Biochemist: The target is a DUF4176 domain-containing protein from Bacillota, and the binder is an antibody Fv, numbered sequentially along each chain.

Target: MSQDIHNTDSLLPVGSVVILKGLDQTIMIYGRMQRQLGKSILWDYVGCPYPQGFLSEDYNIFFNHNQVYQTLFKGYETETELELREKLVEKFKQ

Starting Fv: VH: QVQLQQWGAGLLKPSETLSLTCAVYGGSISGRLWSWIRQPPGKGLEWIGEILDRRYTQYNPSLKSRVTMSVDTSKNQFSLKVSSVTAADTAVYFCARPPPMRRSLAVWGKGTTVTVSS VL: QSVLTQPPSASGTPGQRVSISCSGSSSTIERSDVWWYQQLPGTAPKLLIFNDNKRPSGVPDRFSGSKSGTSASLAISGLRSEDEADYYCAASDLDTGVIVFGTGTKVTVL

Folding the sequences together gives this model.
């Protein structure tokens, strides 16, 4: 289990661009609280290479918040994004 | 296609600083992850740490207080320093790097034998 | 502290299949990609398997990797004398962010 994100301000918004520990490719977050198809493990994030964007499932990276080394850009935050963020944190609390 | 050549002083006295250099051929050092690994005589592999430009460095926690890695882009080289060495730091030291999008170390230097004597 | 445990040795005769286990944890083997290295005497390790079961170009298909739960396995089919080497599994530890190598297995060809 990853470090749980129990605070709305801790979960990064989609569109955030990050450097991950141990990876020399910059990643853009495009999904949150996702399971890989056919697997039970819940990941905090799924991302794609930045600036390339989504290329294929082979280039997707599933990762948890504790793997983020640095946030280069925090994604766009609106009231609807914050509402979704709260629902995601609430739904996947353990 | 990428090739690594490594060198440094092979014999040290206790308390000295180990200094090793790895030169990169067939590719740029910038924008890529570079690693050091060591292997004491007759023992297994131990990851020392990794570096990506000036943005990201991570070290093995057991060595973190004594280890510094750096990149010299003008020479296309990266380096390792281990301070306050003891006999426990006697090992073959390897530089290495992964392919893009992976952390698995695919390209390795030939190794540099380092002996810490008393 | 994360540890990837391997048997210290394994052996077989030419043509046999040899399997090497690698036992880890949820934060290593189960959730992270597993790699395998071959190290011939006096040489640097060579990557044999990445992403649990994929082979780099130039690695024969008689080397195969698999993973189940917190355990991974390297199989060498059609064992040959040149396969006599040390073999290490490796993975990222997702809790600490470090790379962990297995304890190593010496394969002897009888």
């Amino acid at each position: 289990m990853s470090q749980d994100i129990h605070n709305t301000d801790s979960l990064l918004p989609v569109g955030s661009v990050v450097i991950l520990k141990g990876l020399d490719q910059t990643i853009m977050i495009y999904g949150r609280m996702q399971r890989q198809l056919g697997k039970s493990i819940l990941w905090d994030y799924v991302g794609c290479p930045y600036p390339q964007g989504f290329l294929s499932e082979d280039y997707n990276i599933f990762f948890n918040h504790n793997q983020v080394y640095q946030t280069l850009f925090k994604g766009y935050e609106t009231e609807t994004e914050l509402e979704l963020r709260e629902k995601l944190v609430e739904k996947f609390k353990q | 296609q990428v090739q690594l050549q490594q060198w440094g002083a092979g014999l040290l006295k206790p308390s000295e600083t180990l200094s090793l250099t790895c030169a990169v051929y067939g590719g740029s050092i910038s924008g890529r992850l570079w690693s050091w690994i060591r292997q004491p005589p007759g023992k297994g592999l131990e990851w020392i740490g990794e570096i990506l430009d000036r943005r990201y460095t991570q070290y093995n926690p057991s060595l973190k207080s004594r280890v510094t890695m750096s990149v010299d882009t003008s020479k296309n080289q990266f380096s390792l320093k281990v301070s306050s060495v003891t006999a426990a730091d006697t090992a073959v030291y390897f530089c290495a790097r992964p392919p893009p999008m992976r952390r698995s170390l695919a390209v390795w230097g030939k190794g540099t034998t380092v002996t810490v004597s008393s | 502290q994360s540890v990837l445990t391997q048997p210290p040795s394994a052996s077989g005769t030419p043509g046999q299949r040899v399997s090497i286990s690698c036992s880890g944890s949820s934060s290593t083997i189960e959730r992270s990609d597993v790699w395998w290295y071959q190290q011939l005497p006096g040489t640097a390790p060579k990557l044999l398997i990445f992403n649990d079961n994929k082979r780099p170009s130039g690695v024969p298909d008689r080397f195969s990797g698999s993973k189940s739960g917190t355990s991974a396995s390297l199989a060498i089919s059609g064992l040959r004398s040149e396969d006599e080497a040390d073999y290490y599994c490796a993975a990222s530890d997702l809790d600490t962010g470090v790379i962990v190598f297995g304890t190593g297995t010496k394969v002897t060809v009888l």

Where does the antibody sit?

Structural biologist: Over the target's K21 to Q25 loop and nearby residues, including I19, W43, N66 and Y69. Every structure and binding outcome here is computed, not measured.

Biochemist: Take each mutant against the parent, meaning the best design so far. Is heavy-chain R32->Y an upgrade?

Structural biologist: No, a predicted downgrade. This CDR-H1 arginine only grazes target D24, and the mutant cannot be placed reliably. A positive charge near that aspartate may help, but that is an inference.

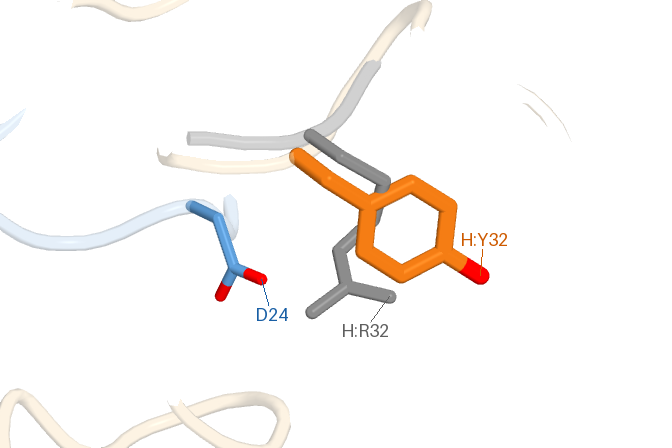
Heavy-chain R32->Y near target D24, with the old side chain gray, the new one orange and the target's residues blue. Dashes in these pictures mark polar contacts in a single prediction; the text counts only contacts that most of the models share.

Biochemist: What would you anticipate from heavy-chain R103->Q?

Structural biologist: A decline in predicted binding. The CDR-H3 arginine rests against target G22. Glutamine is shorter and uncharged, but its placement is too uncertain to show which difference matters.

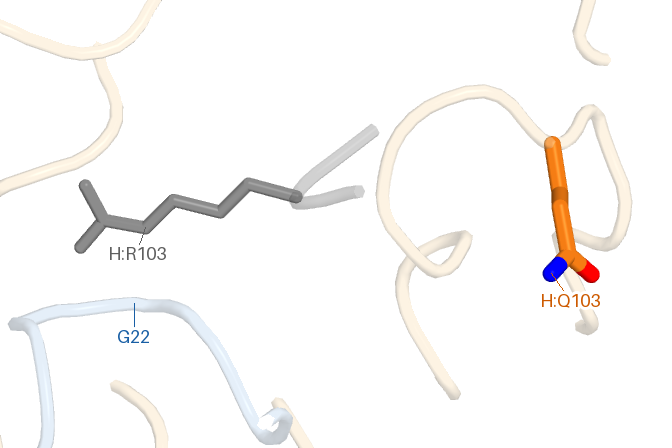
Heavy-chain R103->Q near target G22, with the mutant laid onto the parent's pose.

Biochemist: Give me a call on heavy-chain Q58->F: keep, cut, or indifferent?

Structural biologist: Cut; modelled binding worsens. Q58, in CDR-H2, just brushes target K21. The mutant has no trustworthy pose, so the contacts leave this loss unexplained.

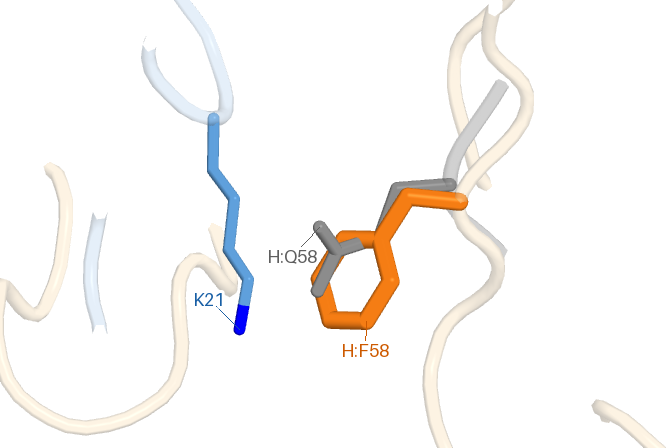
Heavy-chain Q58->F beside target K21.

Biochemist: Is the heavy-chain Y56->F mutant worse at binding than the parent?

Structural biologist: Yes, it is predicted to be worse. This CDR-H2 tyrosine lies against target K21, G22 and Y69 and hydrogen-bonds to the G22 backbone. Phenylalanine lacks the hydroxyl for that bond, a plausible cause, although where its ring settles is unclear.

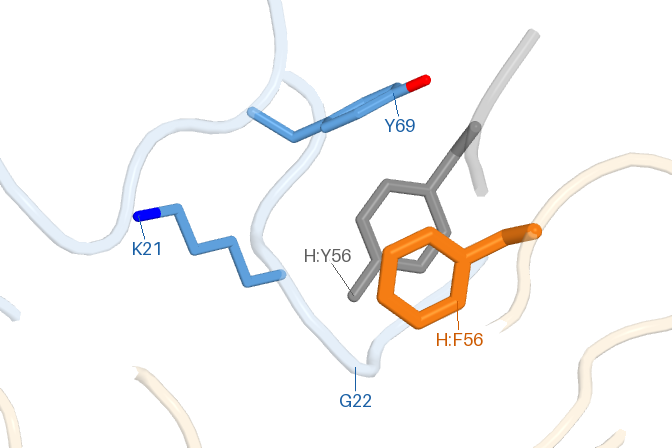
Heavy-chain Y56->F among target K21, G22 and Y69.

Biochemist: True or false: light-chain R31->N would outperform the parent.

Structural biologist: True, by a wide predicted margin, and it becomes the parent. The CDR-L1 arginine only skims target I41, W43 and N64. Asparagine packs against I41 and hydrogen-bonds to both the backbone and side chain of target S40, so its short amide seems well matched to that loop. Light-chain E30 also gains a hydrogen bond to S40, light-chain D33 forms a salt bridge with target K39, and heavy-chain M101 reaches target P49.

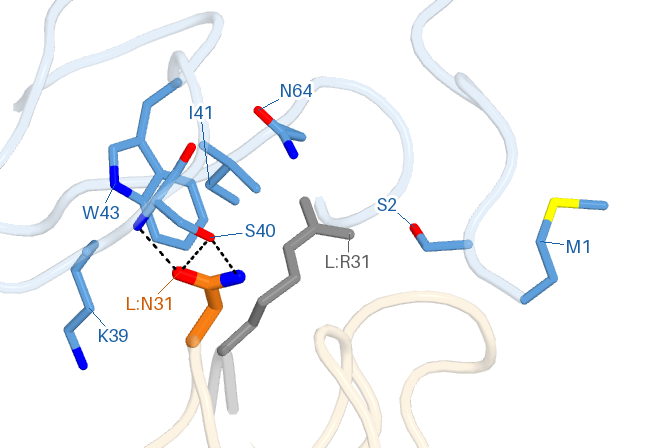
Light-chain R31->N with target residues including K39, S40, I41, W43 and N64.

Biochemist: Is heavy-chain M101->V an upgrade on that new parent?

Structural biologist: No, a computed downgrade. The CDR-H3 methionine touches target Q25, P49 and I61, while its backbone hydrogen-bonds to target D24. Valine retains only I61, probably because a short, branched side chain cannot span the patch.

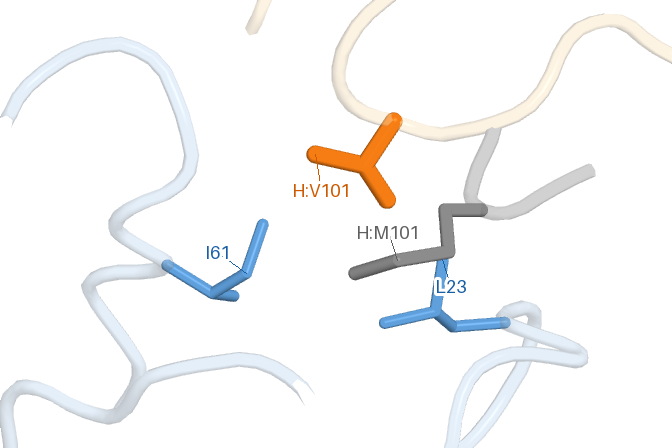
Heavy-chain M101->V near target L23 and I61, with the parent laid onto the mutant's pose.

Biochemist: If you tried heavy-chain Y56->P, what would you expect?

Structural biologist: A decline, by the prediction. Proline gives up the packing on target K21 and G22 and the hydrogen bond, and scarcely reaches target Y69. It offers neither an aromatic ring nor a hydroxyl.

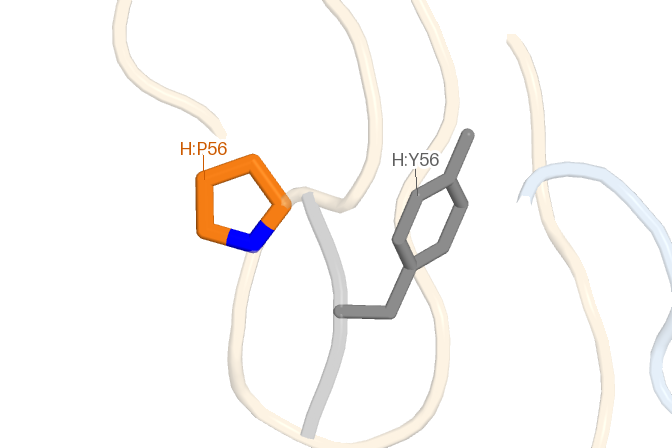
Heavy-chain Y56->P, with the parent laid onto the mutant's pose and no target residue close enough to draw.

Biochemist: Keep, cut, or indifferent on heavy-chain R103->I?

Structural biologist: Cut; predicted binding weakens. Arginine's contact with target G22 goes, and isoleucine finds no lasting replacement. Heavy-chain M101 also loses its backbone bond to target D24, suggesting that R103 helps position CDR-H3.

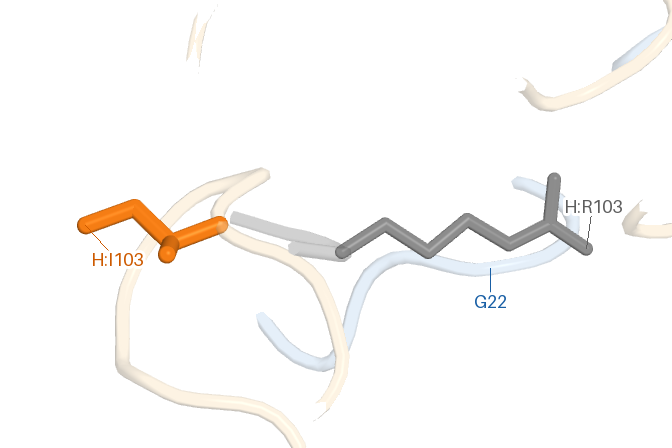
Heavy-chain R103->I with target G22.

Biochemist: Does the light-chain G97->S mutant bind worse than the parent?

Structural biologist: No, it is predicted to bind better, so it becomes the parent, carrying light-chain N31 too. The CDR-L3 glycine has no consistent target contact, whereas serine packs against target K21. That small added surface apparently outweighs losing the salt bridge between light-chain D33 and target K39.

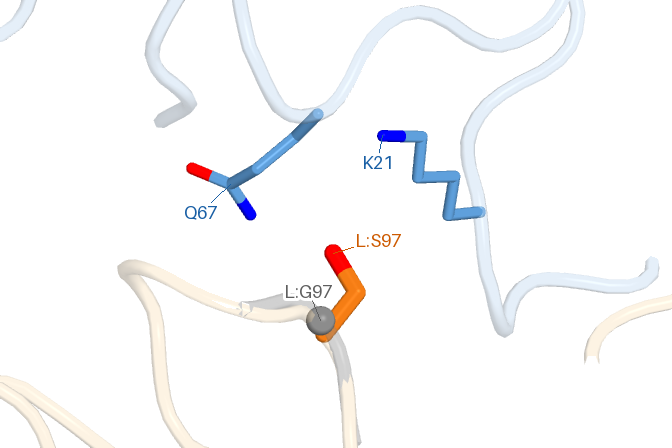
Light-chain G97->S near target K21 and Q67.

Biochemist: True or false: heavy-chain M101->T would beat this parent.

Structural biologist: False, it is expected to underperform. Methionine now lies against target Q25, P49 and Y59. Threonine keeps Q25 and the backbone bond to target D24 but misses P49 and Y59. As with valine, insufficient reach seems the likely problem.

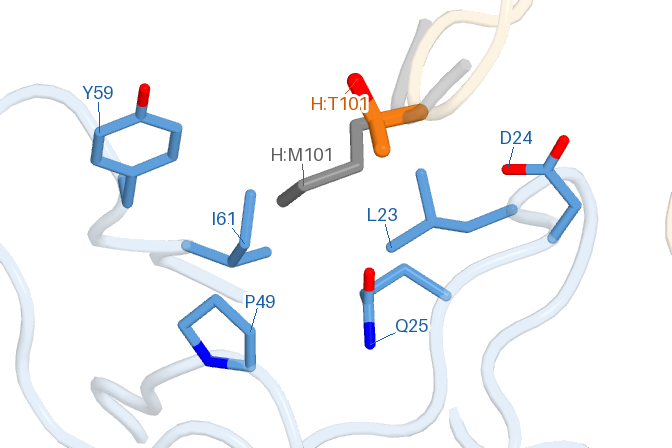
Heavy-chain M101->T with target residues including D24, Q25, P49 and Y59.

Biochemist: Is heavy-chain L52->N an upgrade?

Structural biologist: No, a modelled downgrade. This CDR-H2 leucine leans on target D24, while the more polar asparagine holds no steady contact. Heavy-chain R55 and Y56 lose their packing on target I19 and G22, respectively. R55 gains a backbone bond to target Y69 and the salt bridge to target K39 returns, but these apparently do not compensate.

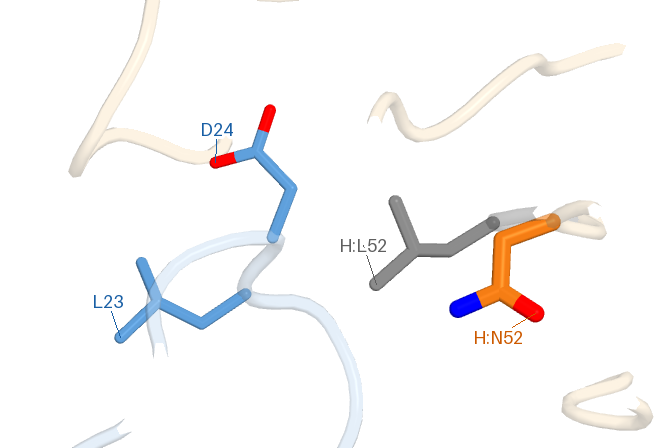
Heavy-chain L52->N beside target L23 and D24.

Biochemist: What outcome would you anticipate for light-chain N31->W?

Structural biologist: A decline in computed binding. Tryptophan still touches target I41, and its backbone hydrogen-bonds to target K39, but asparagine's bonds to target S40 disappear. Bulk seems a poor substitute for that polar fit.

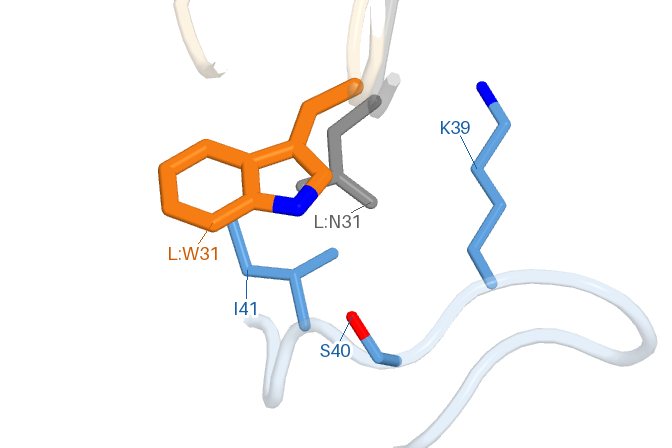
Light-chain N31->W with target K39, S40 and I41.

Biochemist: Your call on heavy-chain Y56->T: keep, cut, or indifferent?

Structural biologist: Cut; predicted binding worsens sharply. Of tyrosine's contacts, only a faint touch on target Y69 survives. Heavy-chain R55 leaves target I19, and heavy-chain M101 loses its bond to target D24. Heavy-chain E50 and Q58 pick up target G22 and K21, respectively, and the K39 salt bridge returns, without rescuing it. Threonine's hydroxyl presumably sits too close to the backbone to replace tyrosine's.

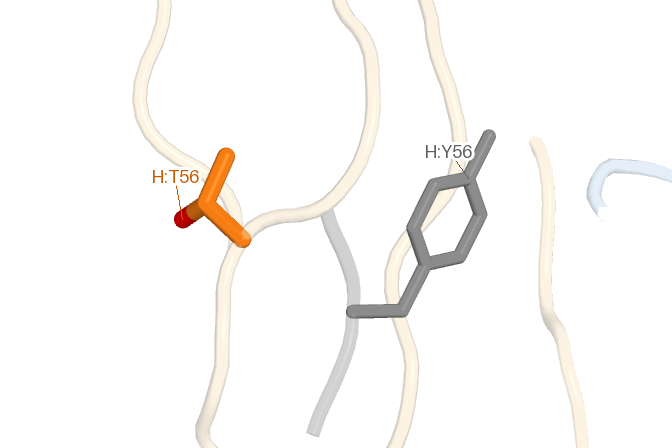
Heavy-chain Y56->T, with the parent laid onto the mutant's pose and no target residue near enough to show.

Biochemist: Is the light-chain N31->R mutant worse than the parent?

Structural biologist: Yes, far worse in the prediction. Restoring arginine preserves packing on target I41 but removes the bonds to target S40. Light-chain E30 loses its S40 bond too, and light-chain D95 its backbone bond to target N66.

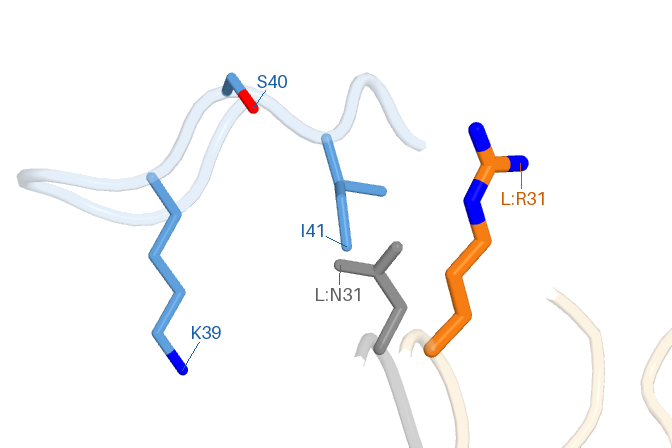
Light-chain N31->R with target K39, S40 and I41.

Biochemist: True or false: light-chain N31->Q would outperform the parent.

Structural biologist: False, it is predicted to fall far short. Glutamine keeps target I41 but loses the same bonds to target S40 and N66 as the arginine mutant. Heavy-chain L33 gains a backbone bond to target D24, to little apparent benefit. Glutamine is just one methylene longer than asparagine, so the amide's exact placement appears critical.

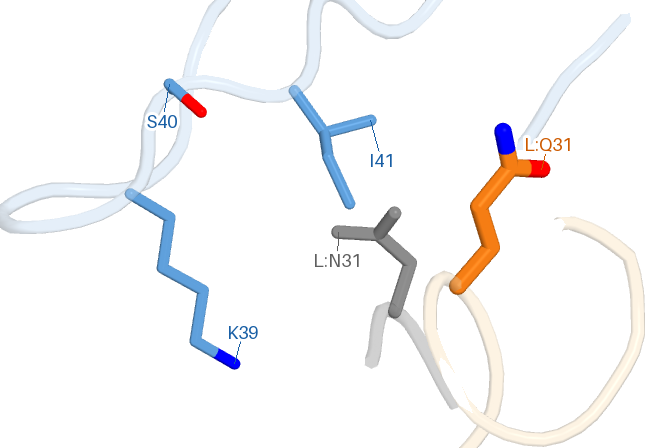
Light-chain N31->Q with target K39, S40 and I41.

Biochemist: Which design comes out best overall?

Structural biologist: The one with the light-chain substitutions R31->N and G97->S. Its predicted binding is far better than the starting Fv's, with moderate confidence in the modelled interface.

Final Fv: VH: QVQLQQWGAGLLKPSETLSLTCAVYGGSISGRLWSWIRQPPGKGLEWIGEILDRRYTQYNPSLKSRVTMSVDTSKNQFSLKVSSVTAADTAVYFCARPPPMRRSLAVWGKGTTVTVSS VL: QSVLTQPPSASGTPGQRVSISCSGSSSTIENSDVWWYQQLPGTAPKLLIFNDNKRPSGVPDRFSGSKSGTSASLAISGLRSEDEADYYCAASDLDTSVIVFGTGTKVTVL

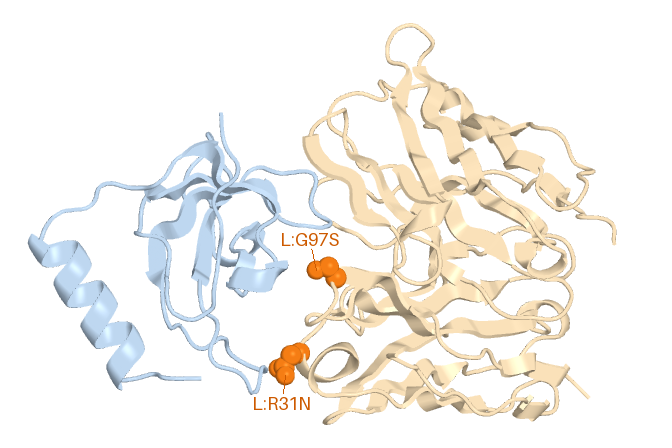
The whole final complex, with the target pale blue, the binder pale orange and the side chains that differ from the start as orange spheres.

Biochemist: So what does this target want from a binder?

Structural biologist: On the light chain, the predictions favor a short amide, asparagine, at 31, bonding to target S40 alongside light-chain E30 and packing against target I41. They prefer serine to glycine at 97, beside target K21, while the backbones of light-chain L94 and D95 hold target N66.

On the heavy chain, they favor tyrosine's ring and hydroxyl at 56 for target K21, G22 and Y69, and a long, flexible methionine at 101 for target Q25, P49 and Y59. Leucine at 52 packs against target D24, arginine at 32 forms a salt bridge with it in the final model, and arginine at 103 covers target G22.

They disfavor longer or bulkier residues at light-chain 31, short branched ones at heavy-chain 101, and the aromatics tried at heavy-chain 32 and 58. Even conservative substitutions fare worse here when they remove a bonding hydroxyl or shift an amide by one carbon.